Nanobody substitutions against a Bacteroidota methylmalonyl-CoA epimerase

The site on this Bacteroidota methylmalonyl-CoA epimerase posed a mixed chemical problem: nonpolar side chains lay among acids, lysines and histidines, so a binder had to cover greasy surface while accommodating polar neighbors. All structures and binding effects reported here were computed, and none was measured.

Target sequence: MHHIEHIGIAVKSLAASQPLFETLLNTNCYKTETVEGEGVNTAFFKVGETKVELLQSIHEDGVIGKFILNKGEGIHHIAFAVENLREEIARLKAAGFRILNEEPKAGADNKWVCFLHPKDTNSVLVELCEERK

Starting nanobody: QVQLQESGGGLVQAGGSLRLSCAASGSVDILNFWGWYRQAPGKLRELVAAISDGGNTNYADSVKGRFTISRDNAKNTVYLQMNSLKAEDTAVYYCNAELLIIELHTSYWGQGTQVTVSS

Structure prediction before any mutation:
């Protein structure tokens, strides 16, 4: 594993949370996007090599809306950058980690992605991501 | 690769109770969100109750205190206990299960079970 690529944080309101995180991180949000395929509005912060991504659901019944309904606001997932996703999947499977999607999936930001079963990682949703060439 | 089968619907008198069951089969161990939805004639489908893999529950305001969602992990079955039923609870009730993960979201639905509450 190279570094933490991003942390996704579920929030009820970007209007409230974006200024809060601008103050906390002492840096401006460098981009906002509507990610239609995921049903979210996203605010992006860069801290060193790591992104902090605030995620607001477009609709209450979207993924982030339902997450907040059941768990409240908070960290949705942590993503680690890897050089070779298939090699890392094989290593983690051999170490006893369960992979939710054993075949890498095309994800946002031109990445291949896989997720670990959160029961194997103290209820933290872990993503592994590799740059698509 | 997940199939959901509801049961327990039927006709019940106002003030009565029903327990709905939803049996899940297939690749169920990755699912992390379960819900009951309902749709009355001429209405949009609405979320009634939800339970997460951590056991946290949420309810529509119209059913709070009357309905209880629960899960039996050993049987891969989700229940909706419906007490103090009212005529406005009459609807088709749908079981829903999801892999609720951004970029990996998948949603599964049962065929529905009718609940009719008579006055």
């Amino acid at each position: 594993m190279h570094h933490i690529e991003h942390i996704g944080i579920a929030v009820k309101s970007l209007a409230a949370s974006q200024p809060l995180f601008e103050t906390l991180l002492n840096t401006n949000c460098y981009k906002t996007e509507t990610v239609e395929g995921e049903g979210v509005n996203t605010a992006f912060f860069k801290v060193g090599e790591t992104k902090v991504e605030l995620l607001q659901s477009i609709h209450e019944d979207g993924v982030i809306g339902k997450f907040i309904l059941n768990k409240g606001e908070g960290i949705h997932h942590i993503a680690f950058a890897v050089e070779n996703l298939r090699e890392e999947i094989a290593r983690l499977k051999a170490a006893g980690f369960r992979i939710l999607n054993e075949e890498p999936k095309a994800g946002a930001d031109n990445k291949w992605v896989c997720f670990l079963h959160p029961k194997d990682t103290n209820s933290v949703l872990v993503e592994l991501c590799e740059e698509r060439k | 690769q997940v199939q959901l089968q509801e049961s327990g619907g039927g006709l019940v008198q106002a003030g009565g109770s029903l327990r709905l069951s939803c049996a899940a089969s297939g690749s169920v161990d990755i699912l992390n969100f379960w819900g009951w939805y309902r749709q009355a004639p001429g209405k949009l489908r609405e979320l009634v109750a939800a339970i997460s893999d951590g056991g946290n529950t949420n309810y529509a305001d119209s059913v709070k205190g009357r309905f209880t969602i629960s899960r039996d992990n050993a049987k891969n079955t989700v229940y909706l206990q419906m007490n103090s039923l009212k005529a406005e609870d009459t609807a088709v009730y749908y079981c829903n299960a999801e892999l609720l993960i951004i970029e990996l979201h998948t949603s599964y639905w049962g065929q529905g079970t009718q609940v009719t509450v008579s006055s």

Numbering ran sequentially along each chain, without an antibody scheme. Substitutions refer to the nanobody, and each candidate was compared with the working design, the best obtained up to that point.

For N56→Q in CDR2, the prediction was unaltered binding. Asparagine had hydrogen-bonded to the backbone of target N70, whereas the longer glutamine rested against that residue, suggesting that the bond was dispensable.

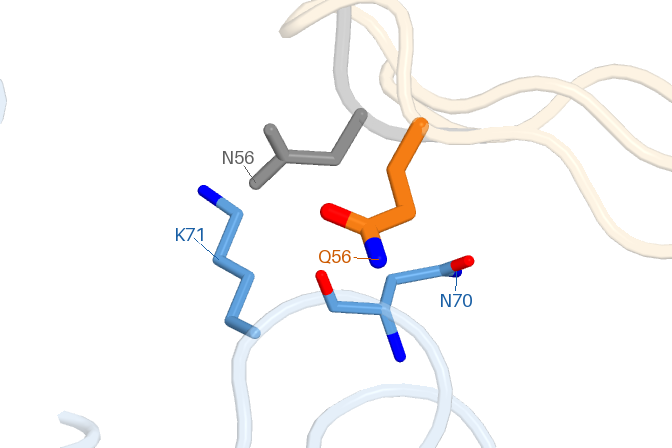
N56→Q beside target N70 and K71, with the old side chain gray, the new one orange and target residues blue. These views use one predicted model apiece and draw its polar contacts as dashes; only those that persist from model to model count as bonds in the text.

The E103→Y variant, in CDR3, was predicted to engage the target more strongly, and it became the working design. Glutamate had lain against target E38 and F115, close to the like charge of E127. Tyrosine kept those packing partners and a hydrogen bond to the target A108 backbone, while also reaching V35, G107 and V113. Charge relief and fuller nonpolar contact probably both helped.

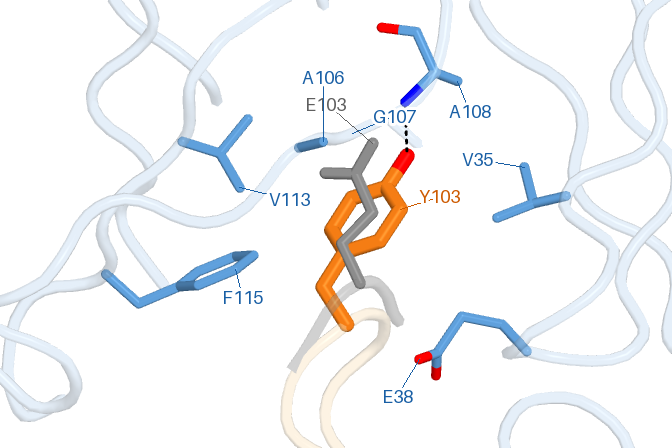
E103→Y among target V35, E38, G107, A108, V113 and F115.

With L104→H in CDR3, expected affinity fell. Leucine had touched target L100, N101, K105 and F115. Histidine hydrogen-bonded to the target L100 backbone but lost K105 and F115, apparently a poor exchange for nonpolar packing.

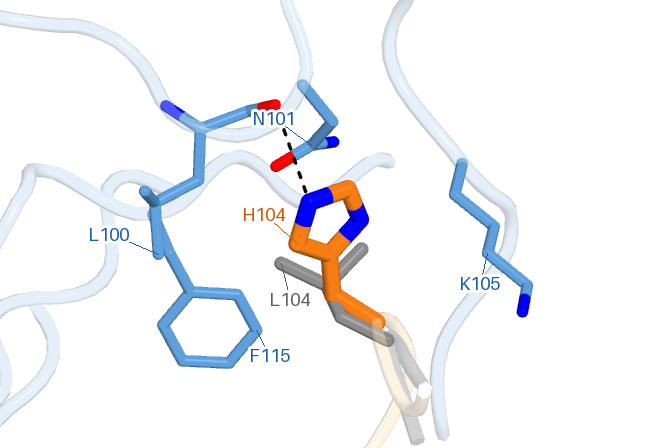
L104→H near target L100, N101, K105 and F115.

S52→T in CDR2 left the modelled hold on the target as it was. Threonine still lay against target N70, and the loss of a backbone hydrogen bond to it had no evident cost.

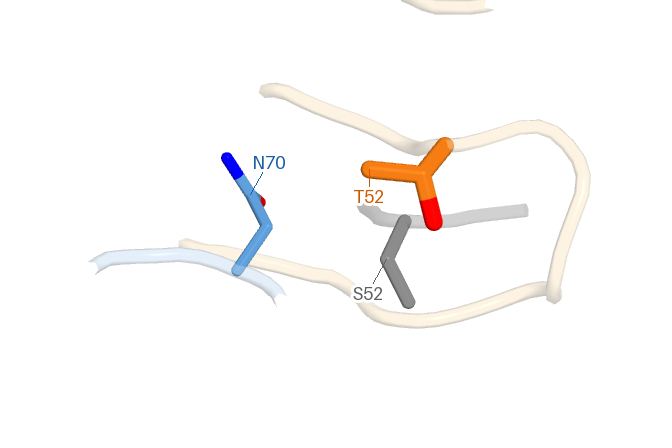
S52→T beside target N70.

The calculation for V28→T in CDR1 showed no change in binding. Neither side chain made lasting contact with the target.

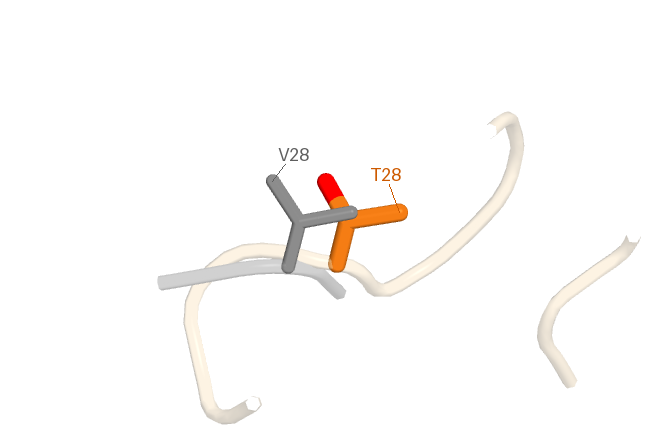
V28→T, with no target residue near enough to draw.

The S52→A variant was predicted to bind about as strongly as the working design. Alanine stayed against target N70 without the backbone hydrogen bond, and binder D53 lost its salt bridge to target K71. The serine hydroxyl appeared unnecessary.

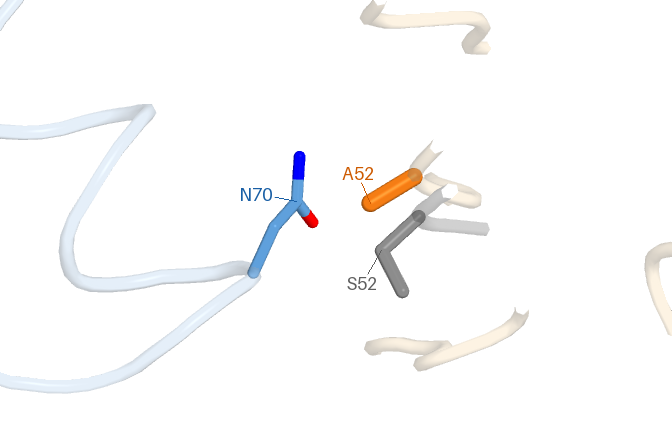
S52→A beside target N70.

When the binder carried Y103→N, its expected affinity dropped. Asparagine still touched target E38, V113 and F115, but lost V35, G107 and the hydrogen bond to A108. Because both residues were neutral, tyrosine's advantage seemed to involve its reach and ring surface, beyond the absence of charge.

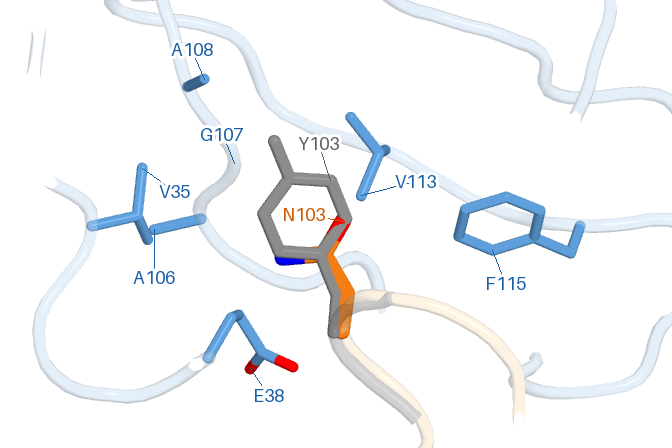
Y103→N among target V35, E38, G107, A108, V113 and F115.

Together, N32→D and W34→Y in CDR1 and L99→N and T106→K in CDR3 tightened the modelled hold, and all were carried forward. Position 32 kept its backbone hydrogen bond to target N70, and the others had no stable target contact before or after. Binder L100 gained packing against target F67 and a backbone hydrogen bond to H76, while binder D53 lost its bridge to target K71. The loops may have settled differently, but no single substitution could be credited.

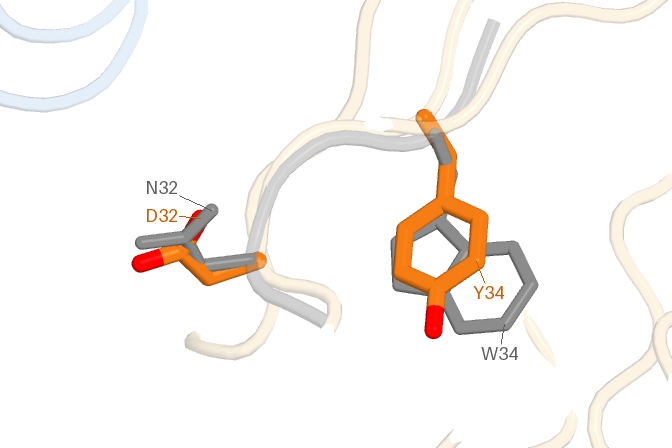
N32→D and W34→Y, with no target residue near enough to draw.

For I102→P in CDR3, the prediction was severely impaired binding. Isoleucine had fitted against target E38, V40 and H76. Proline kept H76 but met F115 and L125 in place of the others. Its short ring and constrained backbone probably seated the loop less well.

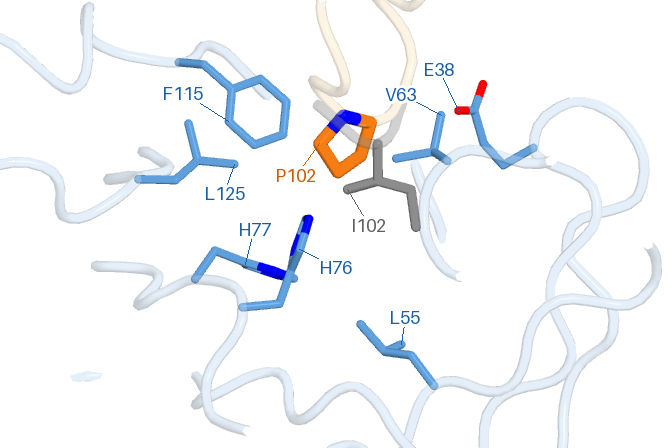
I102→P near target E38, H76, F115 and L125.

The N96→V variant, in CDR3, engaged the target about as strongly as the working design in the model. Valine gave up asparagine's hydrogen bond to target K66 and found no other steady partner, so that bond appeared to contribute little.

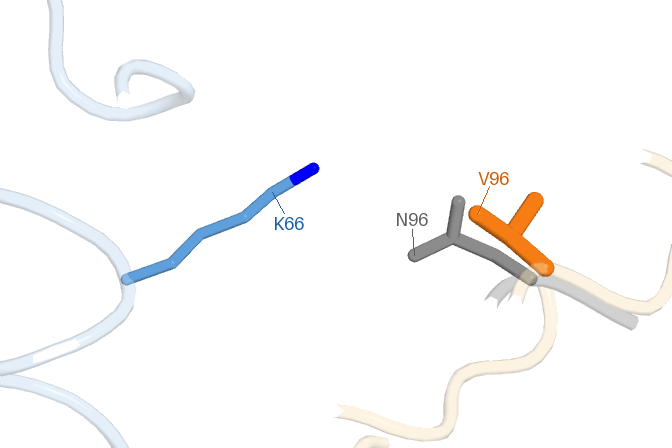
N96→V near target K66.

With I51→V in CDR2, expected affinity held steady. Both residues only grazed target N70, and a new contact between binder D29 and target H117 brought no evident benefit.

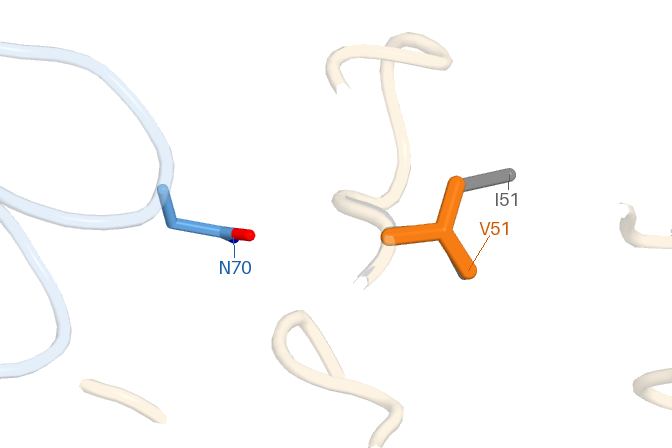
I51→V near target N70.

S52→N left the computed grip essentially unchanged. Asparagine touched target N70 as serine had and added a hydrogen bond to its backbone. As with threonine and alanine, hydrogen bonding here seemed to matter little.

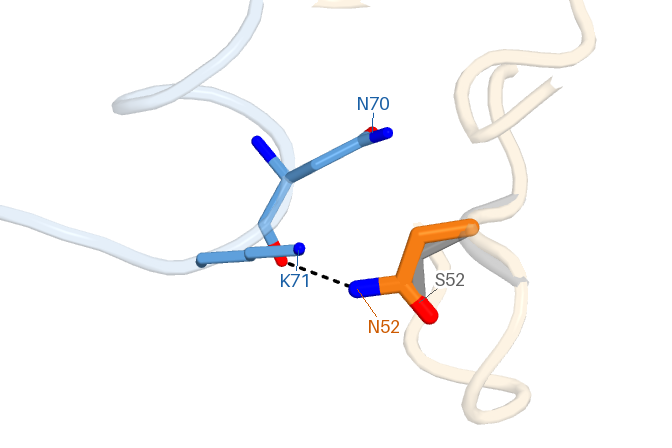
S52→N beside target N70 and K71.

The calculation for E98→A in CDR3 showed improved binding, and the substitution joined the working design. Glutamate had packed against target K66 and formed a salt bridge with it, whereas alanine scarcely reached it. That lysine exchanged a hydrogen bond with binder Y37 for one with binder S107, and framework L47 came against target L69. Burying a charged pair costs hydration, so the smaller residue may have allowed a better fit at little expense.

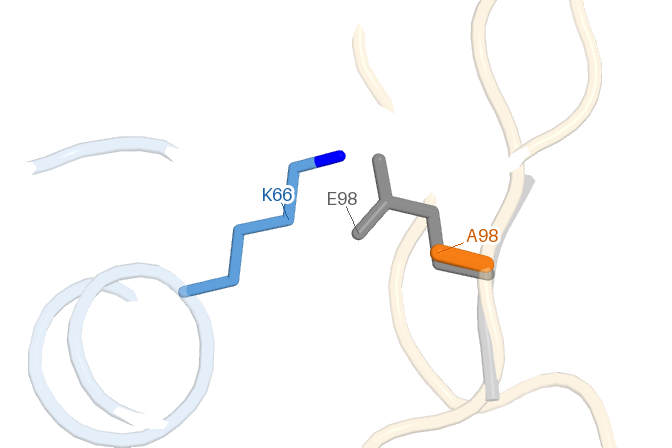
E98→A near target K66.

The I101→T variant, in CDR3, was predicted to bind far less strongly. Threonine kept isoleucine's partners, target F115 and L125, and added target L100, but placed a hydroxyl in nonpolar surroundings, a likely penalty. CDR1 contacts also shifted: D29 moved its backbone hydrogen bond from target K119 to H117, D32 lost a salt bridge to target K71, and F33 left target N70.

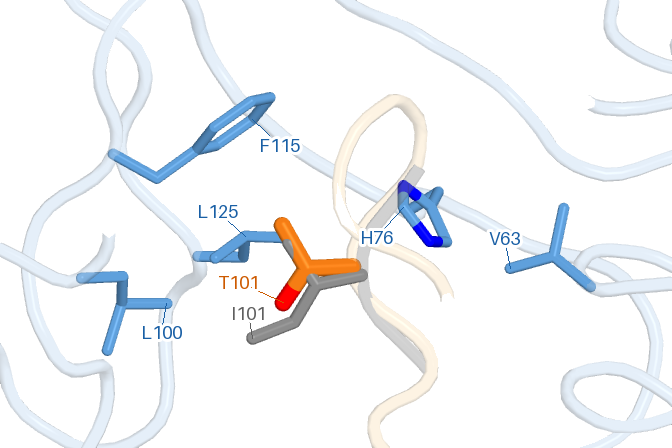
I101→T among target L100, F115 and L125.

When the binder carried F33→I in CDR1, expected affinity declined. Phenylalanine had spanned target K66, L69 and N70, while isoleucine reached only N70. Binder L47 also lost target L69, and binder N96 lost its bond to target K66. A broad ring apparently covered this helical surface better.

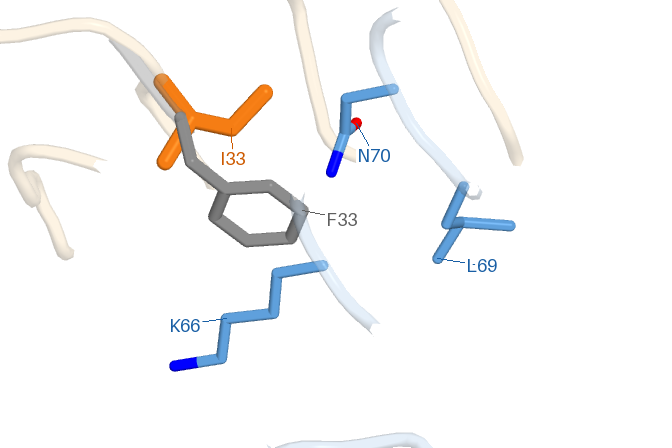
F33→I beside target K66, L69 and N70.

F33→Y left the modelled hold about the same. Tyrosine preserved the contacts with target K66, L69 and N70, consistent with the ring doing the work and the hydroxyl being tolerated.

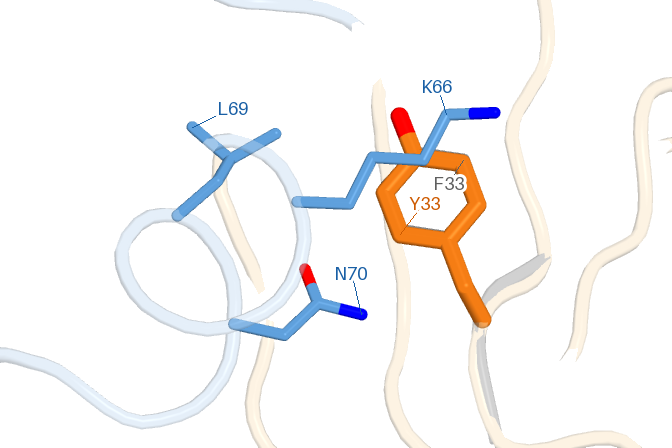
F33→Y beside target K66, L69 and N70.

For S107→F in CDR3, the prediction was impaired binding. Serine's hydrogen bond to target K66 gave way to packing against G62, V63 and K66, and binder Y37 bonded to the lysine again. The added contacts did not explain the decline, although a bulky ring may have crowded the helix.

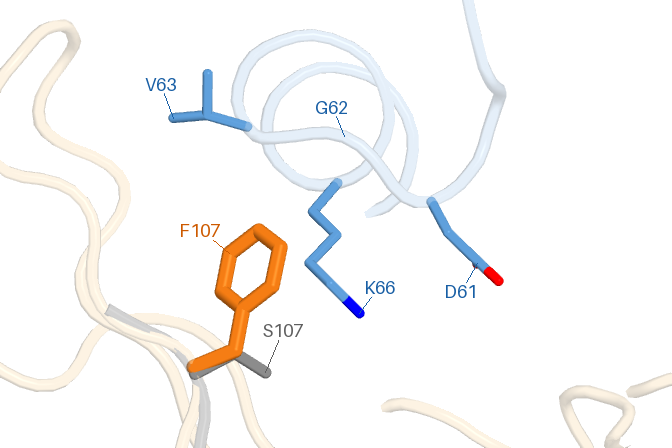
S107→F near target G62, V63 and K66.

The variant combining L100→A, I102→S, Y103→V and L104→Y in CDR3 was predicted to engage the target far less strongly. No reliable bound arrangement emerged, so new contacts could not be assigned. The original residues had covered much of the site, including target F67, V40, V113 and F115. Shrinking several of them probably removed essential packing, but individual effects could not be separated.

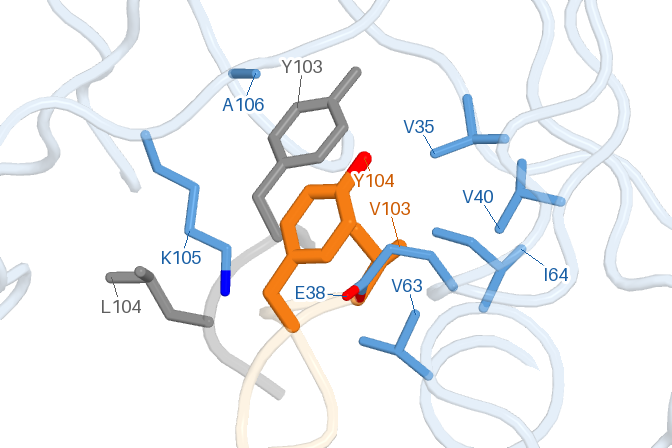
Y103→V and L104→Y, laid onto the earlier design's pose, near target V35, E38, V40 and K105.

The best design overall carried N32→D, W34→Y, E98→A, L99→N, E103→Y and T106→K. It was predicted to bind far better than the starting nanobody, with a confidently modelled interface.

Final sequence: QVQLQESGGGLVQAGGSLRLSCAASGSVDILDFYGWYRQAPGKLRELVAAISDGGNTNYADSVKGRFTISRDNAKNTVYLQMNSLKAEDTAVYYCNAANLIIYLHKSYWGQGTQVTVSS

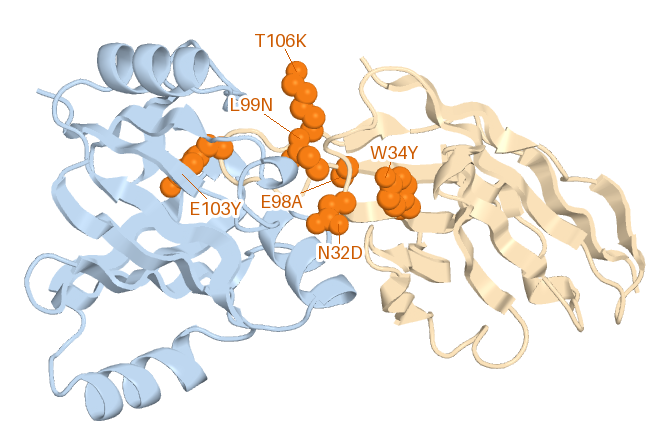
The whole final complex, with the target pale blue, the binder pale orange and side chains differing from the start as orange spheres.

The predictions favored an interface carried by a largely nonpolar stretch of CDR3: isoleucine at binder 101 against target F115 and L125, isoleucine at 102 against target E38, V40 and H76, tyrosine at 103 across target V35, V113 and F115, and leucine at 104 against target L100, N101 and F115. Binder L100 lay against target K66 and F67 but was never varied alone. Along the target's K66–N70 stretch, the models preferred an aromatic ring at binder 33, alanine over glutamate at 98, and serine over phenylalanine at 107. Binder D29 and D32 formed salt bridges with basic target residues, though their separate value was untested.

Binder positions 28, 51, 52, 56 and 96 tolerated the changes tried, and individual hydrogen bonds there appeared to offer little. The predictions argued against polar replacements at binder 101 or 104, proline at 102, an acid or a short amide at 103, loss of the ring at 33, and bulk at 107.